Client: The target is a VOC domain-containing protein from Thermanaerothrix, possibly one domain of it. Its site mixes leucine, proline and tyrosine with charged side chains of both signs. How does a nanobody cover the greasy parts while satisfying the polar ones?

The target sequence is: MTPGFLGYRWLRRLLGNSANPTRGQLRQICLRVENLPLQRALFHEALGLPLLPPLKEKQVTFCLGDNLYLTLQEASLSEPNPSFPEIELTFEVTDLARVQSHLRLNGYNLERDAGGDLWYHPRSRIGVRLKPGSIPPASEGEGP

The starting nanobody is: EVQLVESGGGLVQAGGSLRLSCVASGITISNNYMAWYRQPPGNERDWVATIYRGSTTYADSVKGRFTVSRDNAKNTLYLQMNSLEPEDTATYYCWDADNNIWGQGTLVTVSS

Backbone model:
């Protein structure tokens, strides 16, 4: 059966209401590391990833391409803490409230820290941050 | 195909102002991590300012005097430089971190 002119529009509505409200686009990976200079040398010097300014004492960010960034954050030698996951993933999502509800229903806890809202699960070593999808304004950064 | 072209440099007296432009072609820069760098004569390239979406940051030496901005409709990055000092003399480069490309630079000379 070939979806015709009328069938195509009906099929689009059946398959997910024109947009995928739960599809996330990965924007940032944050890794907690104990030896920041060693890891920076791997990613910057050995792998050639561009180091993004400004430079910070306990954090470095690299560009992976296609609006995807890798941040290494220096961590203390303290014991493992489920509220401080070793890996944080930041996703841009089109329906923020729906994704937040899904995380909540699946046992994720919300904790606010200096980076904003962090969703984590006690049995996971991966934290999740969510940003709403955006359309860039015509001008950015310039005050009037 | 992909190109960044800086313009707007020139000779200016101390205390003066200049506005640099960086026009991108072959790519859209609206969501990209963009930065201005400068290379003083005989020195290494130094970071000046960064813009990512609506967030901007500046080197301490230019904070309060320089403003980075982006016009997404014109696919252009700007650097407004006010209260220029002789130490601001340099070739200014724009950088697109997402594509890892540099412009060819525009020379700014600030006379005392």
């Amino acid at each position: 059966m070939t979806p015709g002119f009328l069938g195509y529009r009906w099929l689009r509505r059946l398959l997910g209401n024109s947009a995928n409200p739960t599809r996330g686009q990965l924007r940032q990976i944050c890794l907690r590391v104990e030896n920041l200079p060693l890891q920076r040398a791997l990613f910057h010097e050995a792998l050639g990833l561009p180091l993004l300014p400004p430079l910070k004492e306990k954090q470095v960010t690299f560009c992976l391409g296609d609006n995807l960034y890798l941040t290494l954050q220096e961590a203390s030698l303290s014991e493992p803490n489920p509220s401080f996951p070793e890996i944080e993933l930041t996703f841009e999502v089109t329906d923020l409230a729906r994704v937040q509800s899904h995380l909540r229903l699946n046992g994720y806890n919300l904790e606010r820290d200096a980076g904003g809202d962090l969703w984590y699960h006690p049995r996971s070593r991966i934290g999740v941050r969510l940003k709403p999808g955006s359309i860039p304004p015509a001008s950015e950064g310039e005050g009037p | 195909e992909v190109q960044l072209v800086e313009s707007g440099g020139g000779l200016v007296q101390a205390g003066g102002s200049l506005r640099l432009s960086c026009v991108a072609s072959g790519i859209t820069i609206s969501n990209n991590y963009m930065a201005w760098y400068r290379q003083p004569p005989g020195n290494e390239r130094d970071w000046v300012a960064t813009i990512y979406r609506g967030s901007t940051t500046y080197a301490d030496s230019v904070k309060g005097r320089f403003t980075v901005s982006r016009d997404n409709a014109k696919n252009t990055l700007y650097l407004q430089m006010n209260s220029l000092e002789p130490e601001d003399t340099a070739t200014y480069y724009c950088w697109d971190a997402d594509n890892n490309i540099w412009g060819q630079g525009t020379l700014v000379t600030v006379s005392s």

Consultant: We can follow that through mutations of the binder, comparing each design with the reference, the best so far. All structures and effects here are model predictions and may not reflect real binding. Numbering runs sequentially along each chain, without an antibody scheme.

Client: Does asparagine 32 to arginine, in CDR1, make the binder less effective?

Consultant: Yes, it is predicted to be less effective. Asn32 hydrogen-bonds to target Asn67, whereas the arginine design has no reliable pose to interpret. The starting design remains the reference.

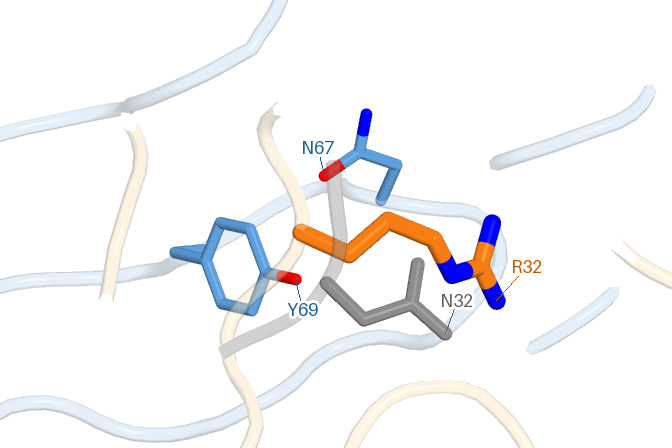
Asparagine 32 to arginine near target Asn67 and Tyr69, with the old side chain gray, the new one orange and target residues blue. In every panel, a dashed line is a polar contact in that particular model; some don't hold up in repeat predictions, and the text doesn't count them.

Client: How does alanine 97 to serine, in CDR3, affect the bound state?

Consultant: It is predicted to be greatly destabilised. Ala97 only grazes target Pro50, Leu52 and Cys63. A hydroxyl might lack a partner in this arrangement, but the serine design's placement is too uncertain to tell.

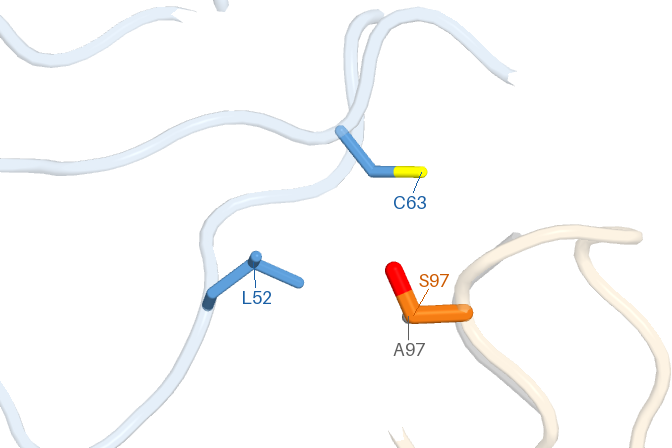
Alanine 97 to serine, overlaid on the earlier pose beside target Leu52 and Cys63.

Client: Does combining threonine 28 to isoleucine, threonine 50 to valine and arginine 53 to phenylalanine improve binding?

Consultant: Yes, in the prediction, and this becomes the reference. In CDR2, Arg53 formed a salt bridge with target Glu92 but sat near the like-charged Arg27. Phe53 packs against target Arg27 and Lys131, plausibly relieving repulsion while covering their hydrocarbon stems. Val50 packs against target Pro53, which threonine only brushed, and position 28 has no steady contact either way. Framework Tyr37 also gains target Pro53, while binder Asn72 loses target Pro137 and Ala138. The credit cannot be divided among the mutations.

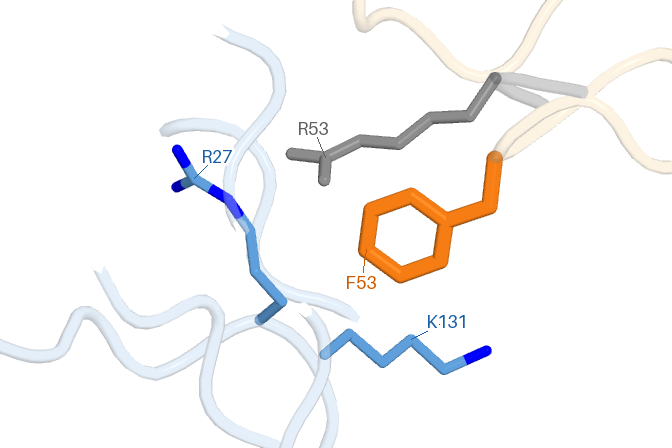
Arginine 53 to phenylalanine beside target Arg27 and Lys131, with the old binder overlaid on the new pose.

Client: Do tyrosine 33 to phenylalanine and phenylalanine 53 to histidine together weaken the binder?

Consultant: Yes, weaker binding is expected. In CDR1, Phe33 keeps ring contacts with target Leu52 and Tyr69 but loses tyrosine's hydrogen bond to the target Pro53 backbone. His53 leaves target Arg27 and Lys131 and merely brushes Glu140. Either loss could contribute.

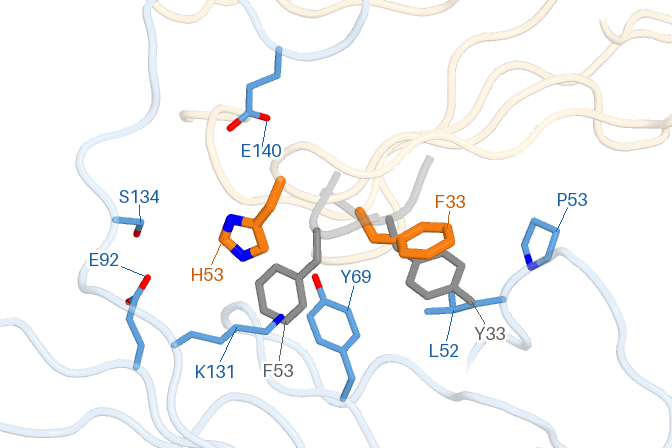
Tyrosine 33 to phenylalanine and phenylalanine 53 to histidine, with target Leu52, Pro53, Tyr69, Lys131 and Glu140.

Client: What does asparagine 32 to arginine do to the bound state of the current reference?

Consultant: It is predicted to stabilise it, and the mutation is carried forward. Arg32 packs against target Asn67 in place of the hydrogen bond, and the pose shifts. Binder Asn31 trades its own bond to Asn67 for bonds to target Glu92 and the Pro132 backbone, while binder Tyr33 gains target Thr61. The benefit may lie in this rearrangement. Since the same mutation hurt the starting design, its value evidently depends on the surrounding sequence.

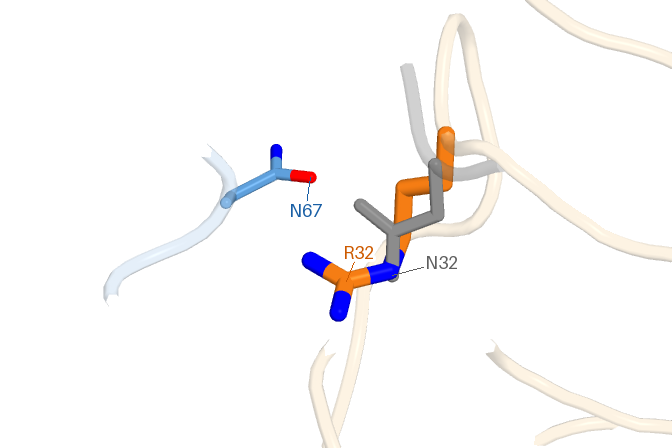
Asparagine 32 to arginine beside target Asn67, with the old binder overlaid on the new pose.

Client: Does tyrosine 33 to serine improve binding?

Consultant: No, predicted binding is far worse. Tyr33 packs against target Leu52, Pro53, Thr61 and Tyr69, besides bonding to the Pro53 backbone. Serine offers only a hydrogen bond to target Tyr69. The pose shifts, and binder Asn31 loses its bonds to target Glu92 and Pro132. A small polar group apparently cannot replace the ring.

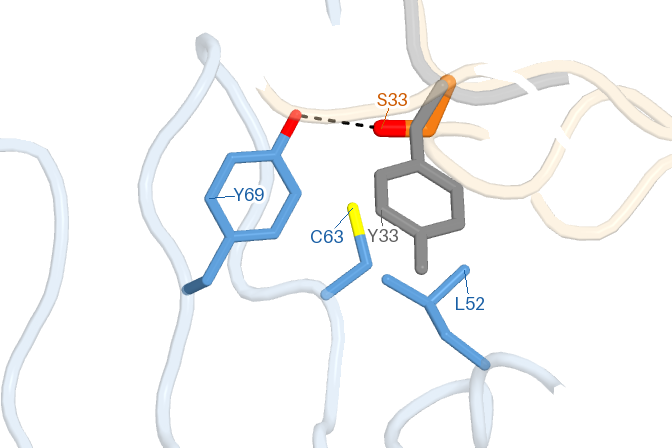
Tyrosine 33 to serine near target Leu52, Cys63 and Tyr69, with the old binder overlaid on the new pose.

Client: Is the binder less effective with aspartate 98 to lysine, in CDR3?

Consultant: Yes, according to the model. Asp98 hydrogen-bonds to the backbone of target Asp66 and Asn67, while lysine only rests against Asn67. A short carboxylate can accept bonds from backbone NH groups and an amine on a long chain cannot, which probably explains the loss.

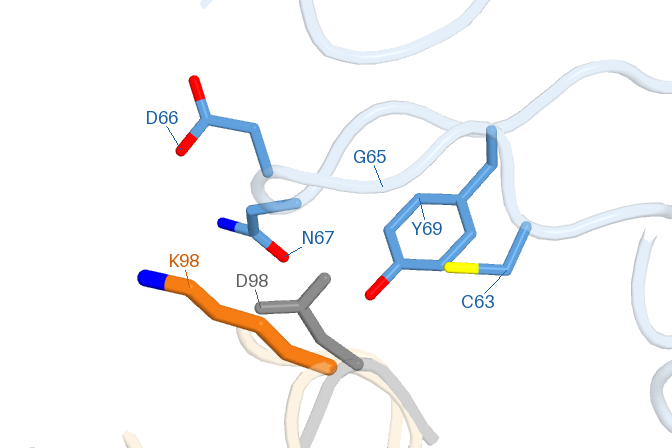
Aspartate 98 to lysine beside target Gly65, Asp66, Asn67 and Tyr69.

Client: How would you characterise isoleucine 28 to aspartate, asparagine 31 to alanine and tyrosine 33 to threonine together?

Consultant: The modelled bound state is strongly destabilised. Ile28, which by now packs against target Pro136, becomes an aspartate with no lasting contact. Ala31 gives up the bonds to target Glu92 and Pro132, bonding through its backbone to Asn67 instead. Thr33 touches target Leu52 and bonds to Tyr69 but loses Pro53 and Thr61. The pose shifts, and no single mutation can be blamed.

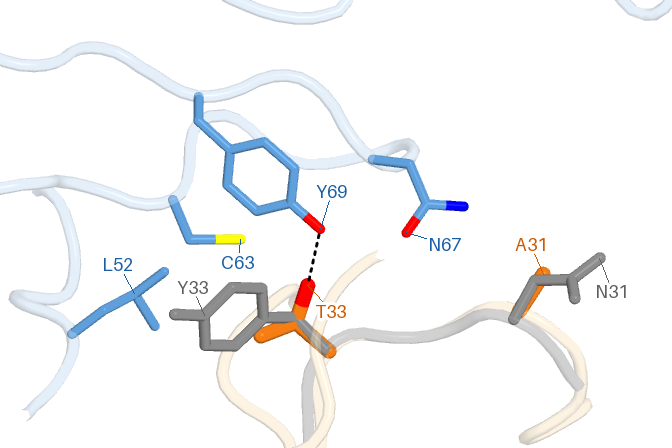
Tyrosine 33 to threonine and asparagine 31 to alanine near target Leu52, Asn67 and Tyr69, with the old binder overlaid on the new pose.

Client: Does tryptophan 95 to tyrosine, in CDR3, help binding?

Consultant: No, it makes predicted binding much worse. Trp95 lies against target Leu52 and Pro53, whereas tyrosine holds no steady contact. Binder Tyr33 also loses target Thr61. Reaching this hydrophobic patch seems to take the larger indole ring.

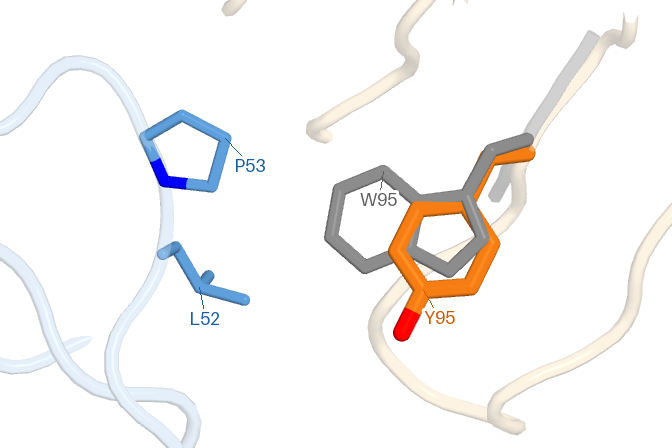
Tryptophan 95 to tyrosine beside target Leu52 and Pro53.

Client: Does tyrosine 33 to phenylalanine alone make the binder less effective?

Consultant: Yes, the prediction is weaker binding. The ring still packs against target Leu52, Pro53 and Tyr69, but the Pro53 backbone bond and Thr61 contact disappear. This isolates the hydroxyl as useful. The milder penalty than with serine suggests that the ring matters too.

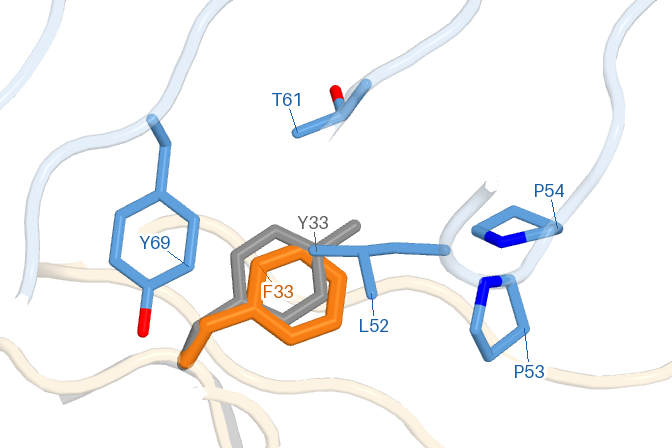
Tyrosine 33 to phenylalanine among target Leu52, Pro53, Thr61 and Tyr69.

Client: What happens to the bound state with arginine 32 to lysine, tyrosine 52 to methionine and threonine 57 to valine?

Consultant: It is expected to be far less stable. Lys32 only skims target Asn67, where arginine packed, and Tyr69. In CDR2, Met52 keeps target Gln28 and Tyr69 but loses the bond to the Arg27 backbone, and Val57 meets target Pro54 as threonine did. Binder Val50 and Trp95 lose target Pro54 and Pro53 respectively, suggesting a looser fit that cannot be assigned to one mutation.

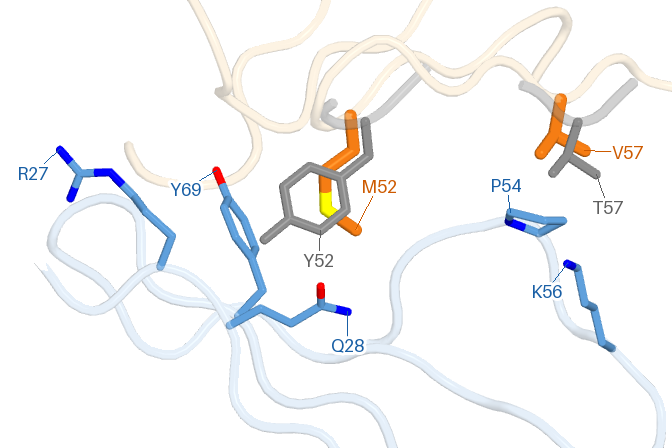
Tyrosine 52 to methionine and threonine 57 to valine, with target Arg27, Gln28, Pro54 and Tyr69.

Client: Do arginine 32 to glutamine and valine 50 to lysine improve binding?

Consultant: No, binding is predicted to be much worse, with no dependable pose. In the reference, Arg32 meets target Asn67 and Val50 covers target Pro53 and Pro54. A charge against those prolines would plausibly be costly, although glutamine may share responsibility.

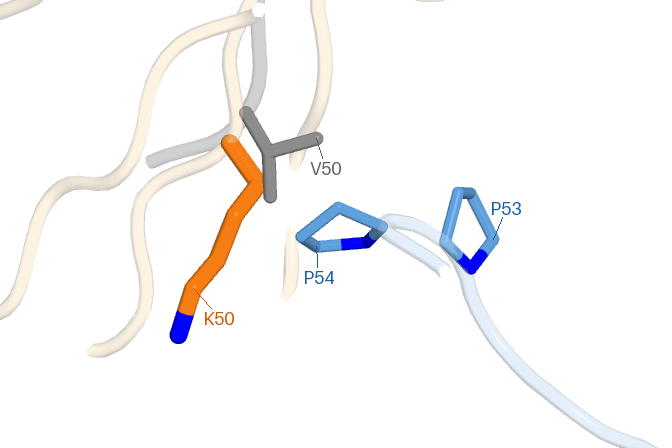
Valine 50 to lysine beside target Pro53 and Pro54.

Client: Does serine 30 to phenylalanine, in CDR1, reduce effectiveness?

Consultant: No, it is predicted to be about equally effective, so the reference keeps serine. Ser30 lightly touches target Glu92 and Ser134, while phenylalanine packs against Gly133 and Ser134. Binder Tyr52 loses target Gln28 and binder Ala97 loses target Leu52, perhaps cancelling the gain.

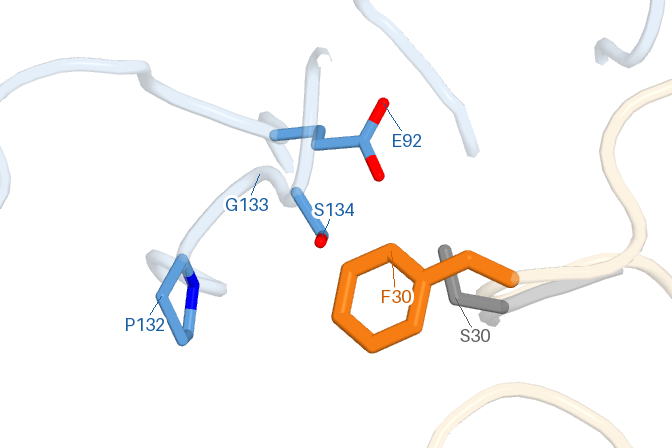
Serine 30 to phenylalanine near target Glu92, Gly133 and Ser134.

Client: How do isoleucine 28 to glutamine, tyrosine 33 to lysine and phenylalanine 53 to methionine affect the complex?

Consultant: They greatly destabilise it in the model, and no trustworthy pose emerges. They replace the isoleucine on target Pro136, the tyrosine on Leu52 and Pro53, and the phenylalanine on Arg27, Thr90 and Lys131. Losing Tyr33 is a reasonable suspect given its other substitutions, but it is not isolated here.

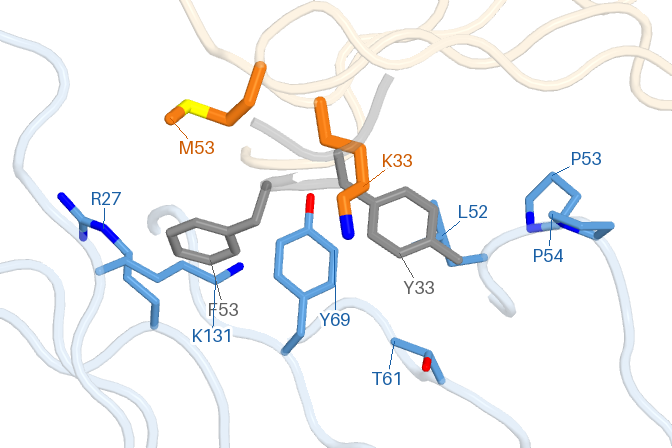
Tyrosine 33 to lysine and phenylalanine 53 to methionine, with target Arg27, Leu52, Pro53, Tyr69 and Lys131.

Client: Is binding improved by isoleucine 28 to tyrosine, serine 30 to arginine and phenylalanine 53 to lysine?

Consultant: No, it is expected to be far worse, and the binder's placement is unresolved. Lys53 would return positive charge beside target Arg27 and Lys131, with Arg30 adding more near Ser134. Tyr28 would put a bulkier group by target Pro136. Repulsion is plausible, but remains an inference.

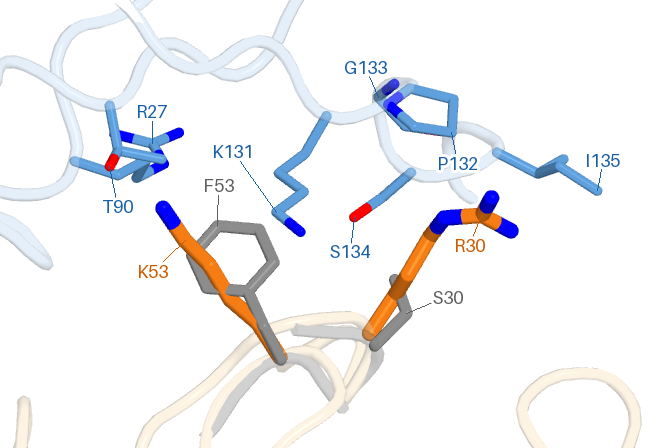
Phenylalanine 53 to lysine and serine 30 to arginine, overlaid on the earlier pose near target Arg27, Thr90, Lys131 and Ser134.

Client: Do tyrosine 52 to leucine and phenylalanine 53 to leucine leave the binder less effective?

Consultant: Yes, predicted binding weakens. The leucine at 52 keeps target Tyr69 but loses Gln28 and the Arg27 backbone bond. The one at 53 contacts target Gln28, Thr90 and Lys131 but misses Arg27. Flat rings may cover this strand surface better than branched chains.

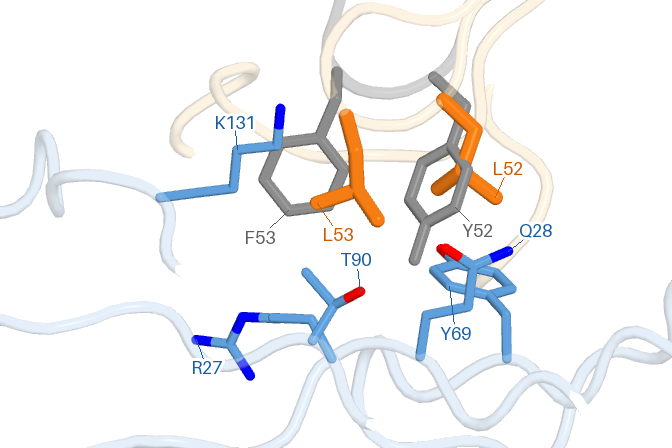
Tyrosine 52 to leucine and phenylalanine 53 to leucine, with target Arg27, Gln28, Tyr69, Thr90 and Lys131.

Client: What is the impact of tyrosine 52 to phenylalanine with alanine 97 to serine?

Consultant: The predicted bound state is stabilised, making this the new reference. Phe52 gives up the target Arg27 backbone bond but keeps Gln28 and Tyr69. Ser97 exchanges alanine's packing on target Leu52 for a hydrogen bond to Tyr69. Binder Asn31 and Asp98 gain bonds through their backbones to target Arg27 and Tyr69 respectively. Serine hurt the starting design and may suit this one because its hydroxyl finds a partner, though the two mutations cannot be separated.

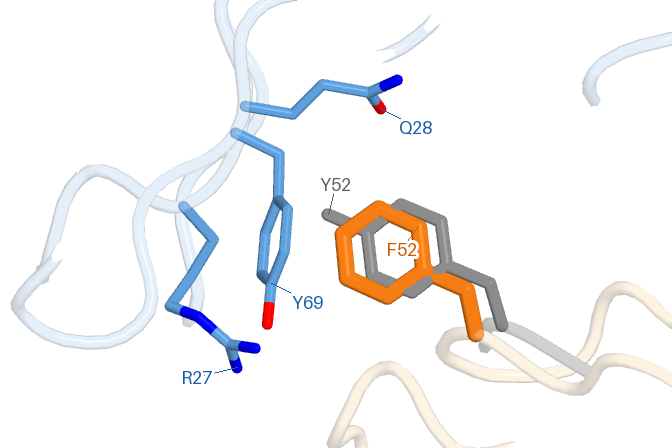
Tyrosine 52 to phenylalanine beside target Arg27, Gln28 and Tyr69.

Client: Which design is best overall?

Consultant: That last one, predicted to bind far better than the start, with a confidently modelled interface. It carries Ile28, Arg32, Val50, Phe52, Phe53 and Ser97.

Its sequence is: EVQLVESGGGLVQAGGSLRLSCVASGIIISNRYMAWYRQPPGNERDWVAVIFFGSTTYADSVKGRFTVSRDNAKNTLYLQMNSLEPEDTATYYCWDSDNNIWGQGTLVTVSS

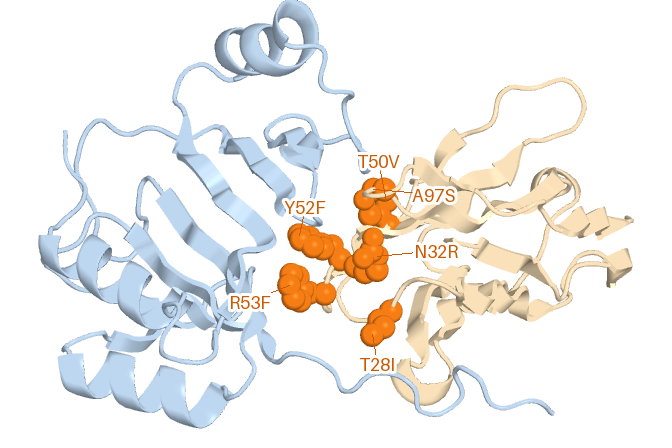
The final complex, with the target pale blue, the binder pale orange and side chains that differ from the start as orange spheres.

Client: So what does this target want from a binder?

Consultant: The predictions favor broad hydrophobic cover of the target's Leu52, Pro53 and Pro54 loop. Binder Tyr33, with both ring and hydroxyl, and the large Trp95 have the clearest support, joined by Tyr37, Trp47 and Val50. They also favor uncharged aromatic rings at binder position 52, against target Gln28 and Tyr69, and at 53, against target Arg27, Thr90 and Lys131.

Around that packing, they favor short polar side chains with partners: binder Asn31 with target Glu92, Ser97 with target Tyr69, and Asp98 with the backbone of target Asp66 and Asn67. Binder Ile28 covers target Pro136, and position 30 tolerates either serine or phenylalanine. Arg32 and Ser97 appear useful only in the right sequence context.

The predictions argue against shrinking binder Tyr33 or Trp95 and against reversing the charge at 98. Less certainly, since those mutations came in combinations, they disfavor non-aromatic residues at 52 and 53 and positive charge at 50 or 53.